User: The surface this nanobody covers combines helices with a short strand near the end of the target, a globin domain-containing protein from Planctomycetota.

Target: MSPNEIELVQASWRHASPIADTVVRLFYRRLFERAPEVRERFHTSMSEQGDHLIGAVEELLSRLDQGDAVSGMVLSEQSFADRGEEVADAWLWALEQEIGRCASEGARNAWRRAIQSDAGVAFKLVALGEVELVGA

Starting nanobody: QVQLVESGGGLVQAGGSLRLSCAASGSFFSFSRMGWYRQAPGKQRELVAAIFSSGVVRYADSVKGRFTISRDNAKNTVYLQMNSLKPGDTAVYYCNLKNFLGPLVYDYWGQGTQVTVSS

Folding the sequences together gives this model.
């Protein structure tokens, strides 16, 4: 991704982050509307899942500058071929509801590219309920 | 790897204030979330407030406008300023740190500090 595309993603998150709770609730509402079978994957509270998703967004934004994916991560063989676009669509829909017309076409394209890149693998995993609590 | 030590709990009258502190020691990944959960007897543990290393904050609806979370990254310490306390805020308050490594979440808890709000 270009430096300008990275800045568009980071700027839109700076606008959305003060209302991250609302963005996450809208994201999951949309995701479950579009892919209802995904709901069955979640066994923790959706408030707690929202915290994990915010953490994954912060990790994604940090890695965009470096161009690196989260290396060595093992994907579930069932996990993601058909779901990455649904995750991106629901995320963009939620952002558009909360930051509205401030989300330019350029920002939307940059977000989709980020989520679908190697840097976005962790975000998609977390979004789809592939979270493992270590030391709980 | 990570130890969390809470302080600042105690007994206070309704309408009063308390400031909780939690110091973390050990090594962390770059992306962490620190925060406070609380648990009253017979109830499930619930999120009160959280702050990410980036400065992004989250609050439970029941504490918005009354509680403020802050973080000193140099000291690895999180603070919870609790104002306008109500008897319903009575609980054990637990410090929490989450480290994120993709889908793995490393979860650390303090021992808890009692907060009691009398009417």
């Amino acid at each position: 991704m270009s430096p300008n595309e990275i800045e568009l993603v980071q700027a839109s998150w700076r606008h959305a982050s003060p209302i991250a709770d609302t963005v996450v609730r809208l994201f999951y509402r949309r995701l479950f509307e579009r892919a209802p079978e995904v709901r069955e994957r979640f066994h923790t509270s959706m408030s707690e899942q929202g915290d994990h998703l915010i953490g994954a967004v912060e990790e994604l934004l940090s890695r965009l500058d470096q161009g690196d994916a989260v290396s060595g991560m093992v994907l579930s063989e069932q996990s993601f071929a058909d779901r990455g676009e649904e995750v991106a669509d629901a995320w963009l829909w939620a952002l558009e509801q909360e930051i509205g017309r401030c989300a330019s076409e350029g920002a939307r394209n940059a977000w989709r590219r980020a989520i679908q890149s190697d840097a976005g693998v962790a975000f998609k995993l977390v979004a789809l309920g592939e979270v493992e609590l270590v030391g709980a | 790897q990570v130890q969390l030590v809470e302080s600042g709990g105690g007994l206070v009258q309704a309408g009063g204030s308390l400031r909780l502190s939690c110091a973390a020691s050990g090594s962390f990944f770059s992306f962490s979330r620190m925060g406070w959960y609380r648990q009253a007897p017979g109830k499930q543990r619930e999120l009160v407030a959280a702050i990410f290393s980036s400065g992004v904050v989250r609050y439970a609806d029941s504490v918005k406008g009354r509680f403020t979370i802050s973080r000193d990254n140099a000291k690895n310490t999180v603070y919870l300023q609790m104002n306008s306390l109500k008897p319903g805020d009575t609980a054990v308050y637990y410090c929490n740190l989450k480290n994120f490594l993709g889908p793995l979440v490393y979860d650390y808890w303090g021992q808890g500090t009692q907060v009691t709000v009398s009417s």

How do the two fit together?

Model: All structures and binding outcomes here are computed by a model, not measured. With both chains numbered sequentially, rather than by an antibody scheme, the binder's CDR1 and CDR2 lie against helical residues including the target's Ser17, Asp51 and Glu58. CDR3 covers the target's His52 and pairs with its strand from Glu132 to Val134. Each candidate is compared with the template, the best design so far.

User: What does L104N do in CDR3?

Model: Predicted binding is greatly reduced. The binder's Leu104 rests against the target's Glu132 and Val134, while the asparagine candidate cannot be placed reliably. A polar amide is probably a poor cover for that strand's hydrocarbon surface.

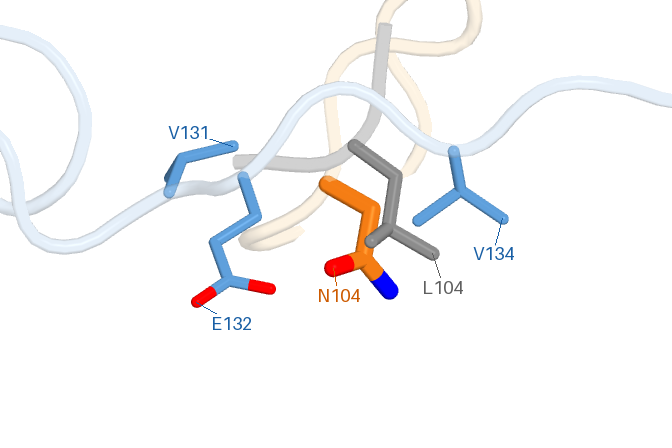
L104N near the target's Val131, Glu132 and Val134, with the old side chain gray, the new one orange and target residues blue. Only one of the repeated predictions is pictured each time, with dashes for its possible hydrogen bonds; the text counts only contacts that most of the models share.

User: And R33L, in CDR1?

Model: Predicted affinity falls sharply. The binder's Arg33 forms a salt bridge with the target's Asp51. Leucine has no charge to offer, which may explain why the model finds no dependable arrangement.

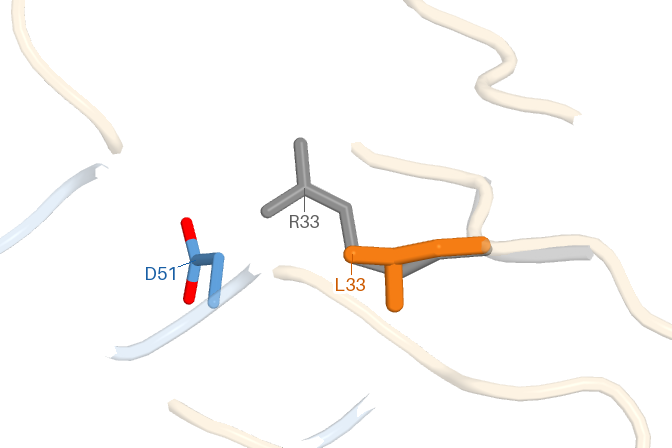
R33L overlaid on the earlier design's pose, beside the target's Asp51.

User: How does P103E fare in CDR3?

Model: It is predicted to bind more weakly. The binder's Pro103 touches the target's Met73 and Leu125, and its backbone hydrogen-bonds to Glu132. With glutamate the placement is uncertain; a negative charge likely suits neither the greasy patch nor the acidic neighbor.

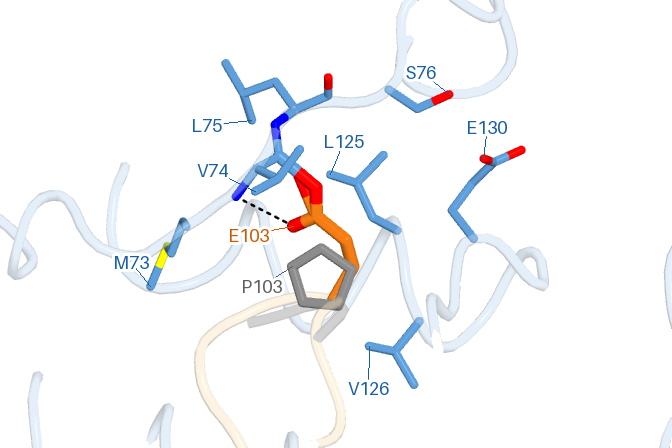
P103E among the target's Met73, Leu125, Val126 and Glu130.

User: What about V56I, in CDR2?

Model: Predicted binding is improved. The binder's Val56 touches the target's Ser17, and isoleucine reaches Trp13 as well. The extra carbon plausibly fills more of this patch, although some contacts elsewhere loosen, including a hydrogen bond to the target's Ser47. This candidate becomes the template.

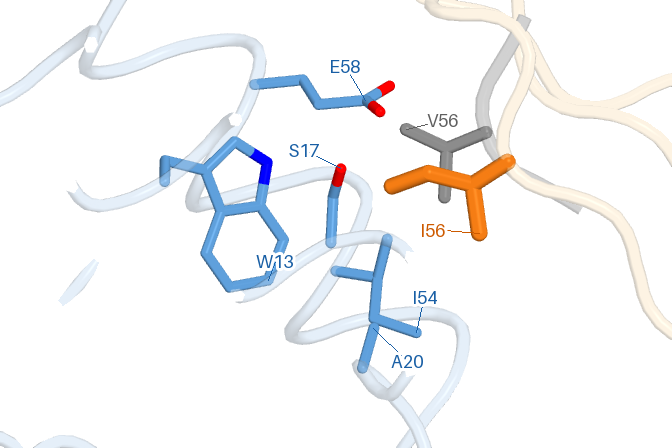
V56I with the target's Trp13, Ser17 and Ala20.

User: What happens with F52K, also in CDR2?

Model: The candidate is predicted to bind much more weakly. The binder's Phe52 lies against the target's Asp51 and Ile54, whereas lysine leaves the complex poorly defined. Acidic residues are nearby, but a flexible, charged chain apparently cannot replace the ring's broad nonpolar face.

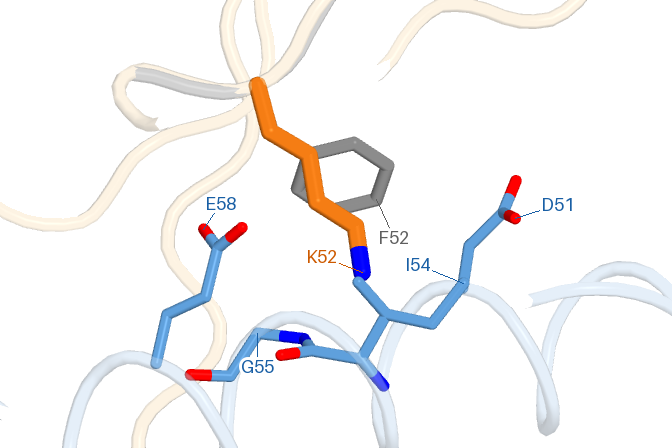
F52K superimposed on the earlier design's pose, near the target's Asp51, Ile54 and Glu58.

User: And R33K?

Model: Predicted affinity falls. Like arginine, the binder's Lys33 forms a salt bridge with the target's Asp51, so the contacts do not explain the loss. Arginine's flat guanidinium group may offer better hydrogen-bonding geometry.

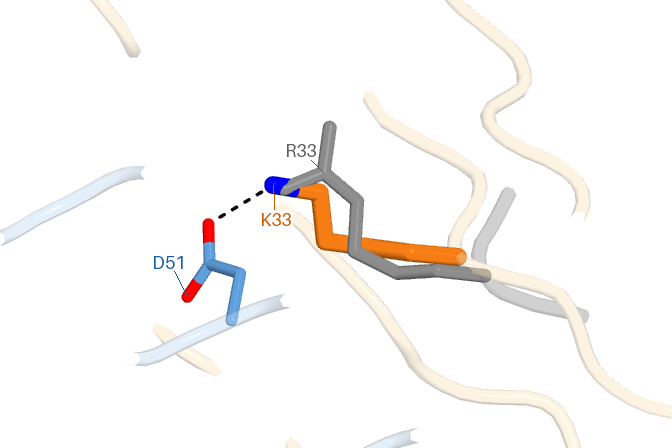
R33K next to the target's Asp51.

User: What does I56S do?

Model: Predicted binding is strongly reduced. The binder's Ile56 covers the target's Trp13 and Ser17, and with serine no trustworthy placement emerges. Together with the valine result, this suggests that the site rewards nonpolar bulk.

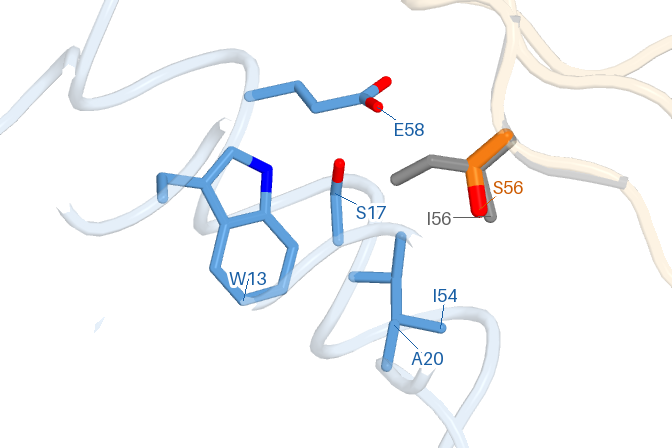
I56S laid over the earlier design's pose, with the target's Trp13, Ser17 and Ala20.

User: How about F52R?

Model: This one is predicted to bind more weakly. Arginine keeps phenylalanine's contact with the target's Ile54 and makes a salt bridge to Asp51. However, the binder's Ser54 loses its hydrogen bond to the target's Glu58, and Ile56 leaves the target's Ser17. The new charge pair seems not to repay the disturbance.

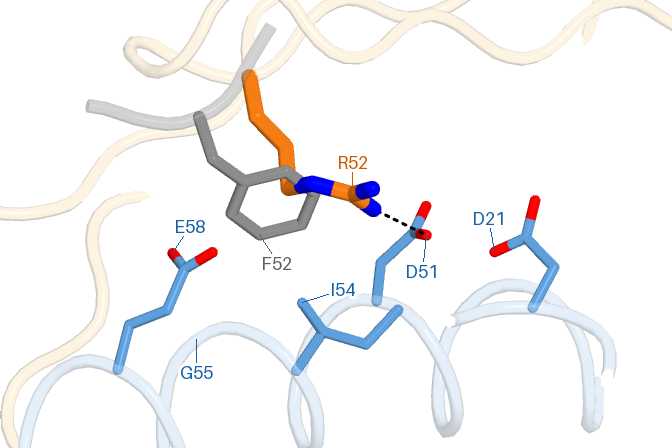
F52R amid the target's Asp51, Ile54, Gly55 and Glu58.

User: What comes of G102T, in CDR3?

Model: There is a large fall in predicted affinity. The backbone of the binder's Gly102 hydrogen-bonds to the target's His52 and Glu59, while the threonine candidate has no reliable fit. A branched side chain may crowd the site or resist a bend that glycine allows.

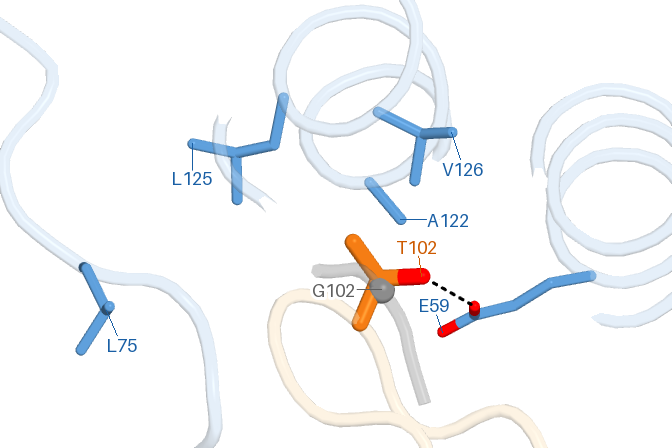
G102T near the target's Glu59, Ala122, Leu125 and Val126.

User: And F100Y, in the same loop?

Model: It is predicted to bind more tightly. The binder's Tyr100 sits against the target's His52 and Gly55, just as phenylalanine does. The hydroxyl has no evident partner, so the reason for the gain is unclear. The template now carries V56I/F100Y.

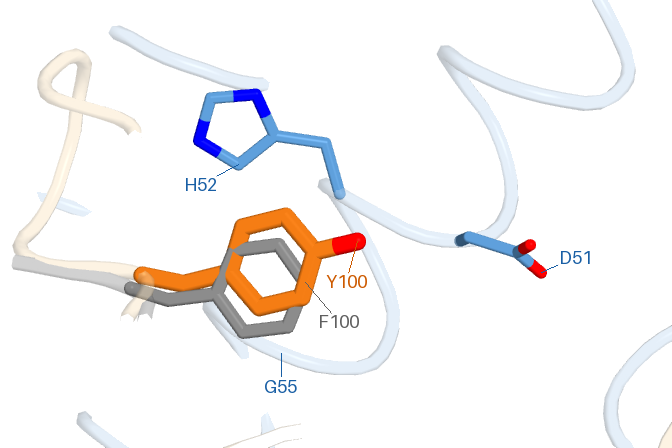
F100Y beside the target's Asp51, His52 and Gly55.

User: What does P103F do?

Model: Predicted binding is greatly reduced. In this template, the binder's Pro103 touches the target's Met73, Leu125 and Glu130. Phenylalanine keeps Leu125 and the backbone pairing with Glu132, but its side chain trades Met73 and Glu130 for Glu132. The rigid ring may be too large for the space.

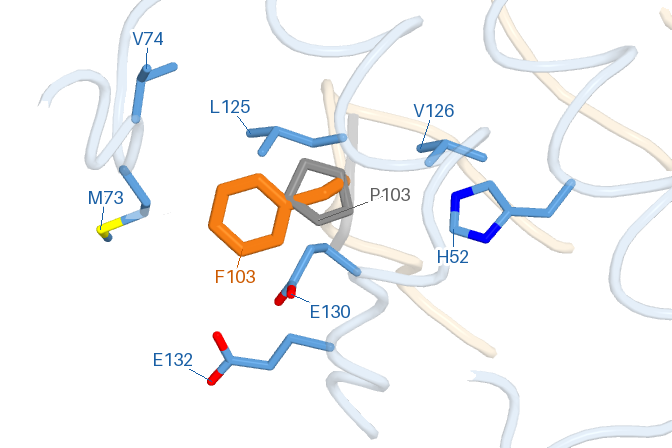
P103F with the target's Met73, Leu125, Glu130 and Glu132.

User: How does G102R fare?

Model: Predicted affinity falls steeply. The binder's Gly102 bonds to the target's His52 and Glu59 through its backbone, and with arginine the arrangement becomes uncertain, even though its charge could complement Glu59. As with threonine, the likely problem is space or loop shape.

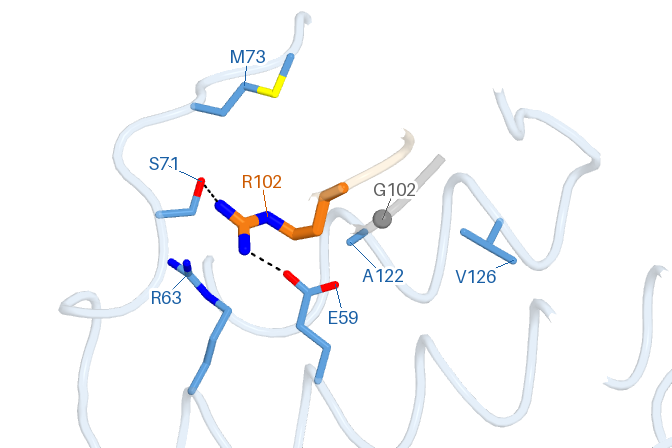
G102R near the target's Glu59, Arg63, Met73 and Val126.

User: What about Y100N?

Model: Predicted binding is essentially unchanged. Asparagine replaces the ring's contacts with the target's His52 and Gly55 by a hydrogen bond to the Gly55 backbone. Elsewhere, the binder's Ser53 gains a hydrogen bond to the target's Glu58, while Arg33 loses its salt bridge and Gly102 its bond to the target's His52. These changes appear to balance, and the template keeps tyrosine.

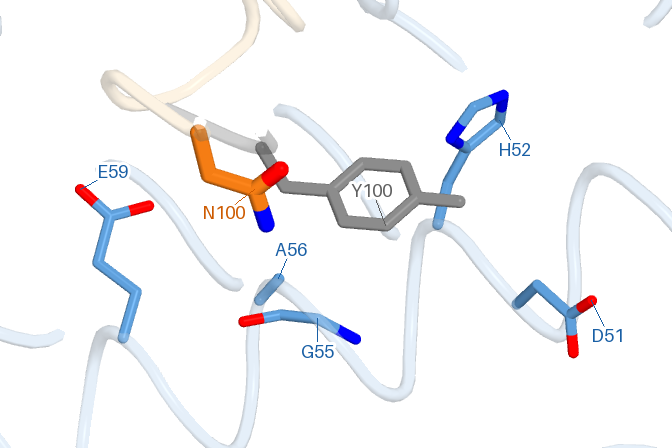
Y100N alongside the target's His52, Gly55 and Glu59.

User: And Y100I?

Model: It is predicted to bind far more weakly. Isoleucine only grazes the target's Gly55 and Glu59. The target's His52 loses contact with the binder's residues 100, 102 and 105, despite some added CDR2 contacts elsewhere. Isoleucine offers neither a flat ring nor asparagine's hydrogen bond, which may account for the difference.

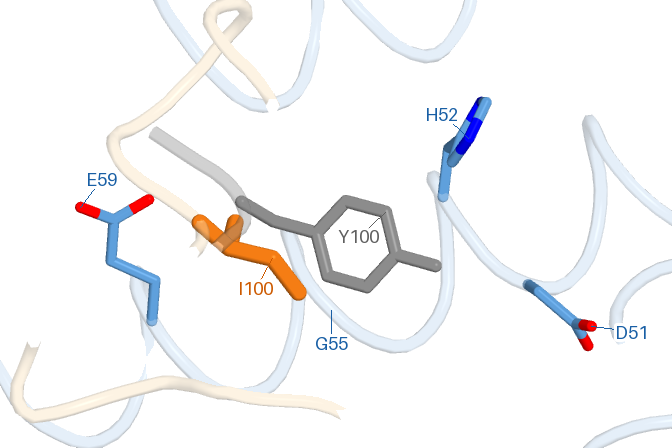
Y100I with the target's His52, Gly55 and Glu59.

User: What does P103I do?

Model: Predicted affinity rises. Isoleucine gives up proline's contact with the target's Met73 but retains Leu125, Glu130 and the backbone pairing with Glu132. In the framework, the binder's Tyr37 gains a hydrogen bond to the target's Glu48. A medium-sized aliphatic chain seems to fit better than a charge or an aromatic ring, and the mutation joins the template.

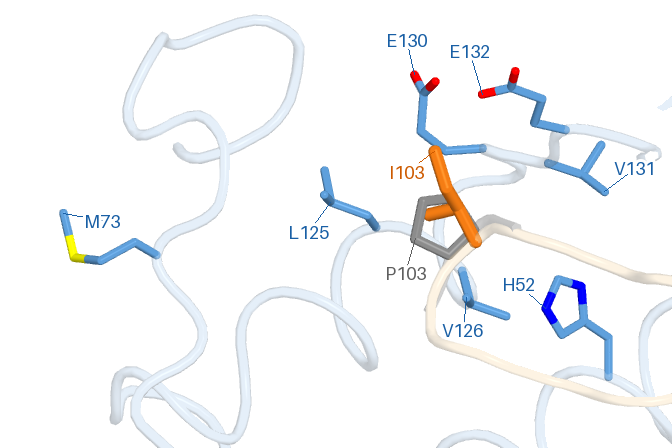
P103I among the target's Met73, Leu125, Glu130 and Glu132.

User: Which design is best overall?

Model: The one carrying V56I/F100Y/P103I is predicted to bind much more tightly than the starting nanobody, though confidence in its modelled interface is only moderate.

Final nanobody: QVQLVESGGGLVQAGGSLRLSCAASGSFFSFSRMGWYRQAPGKQRELVAAIFSSGIVRYADSVKGRFTISRDNAKNTVYLQMNSLKPGDTAVYYCNLKNYLGILVYDYWGQGTQVTVSS

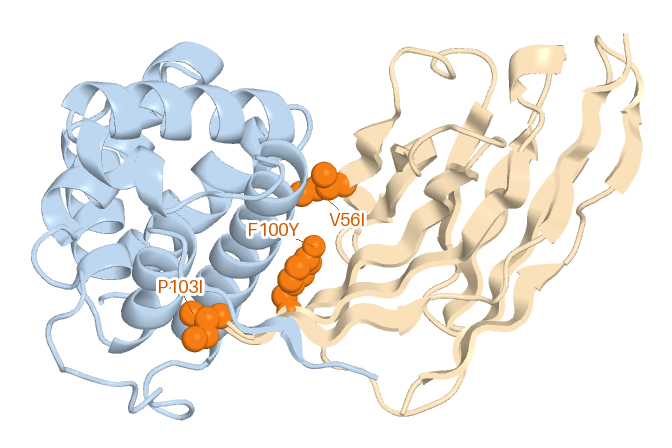
The final complex, with the target pale blue, the binder pale orange and the mutated side chains as orange spheres.

User: So what does this target want from a binder?

Model: Along the helices, the predictions favor arginine at binder position 33, facing the target's Asp51 and Glu48, and phenylalanine at 52, against the target's Ile54. Position 56 does best with isoleucine, which in the final model touches the target's Ser17 and Ala20. Over the target's Gly55, position 100 takes tyrosine, or asparagine about equally well.

Further along CDR3, they favor glycine at 102, isoleucine at 103 and leucine at 104, with the backbone of 103 and Val105 paired to the target's strand.

They disfavor leucine or lysine at 33, positive charges at 52, small polar residues at 56 or 104, isoleucine at 100, added bulk at 102, and glutamate or phenylalanine at 103. Although this surface is acidic, none of the added positive charges improves predicted binding, while modest changes in side-chain shape do.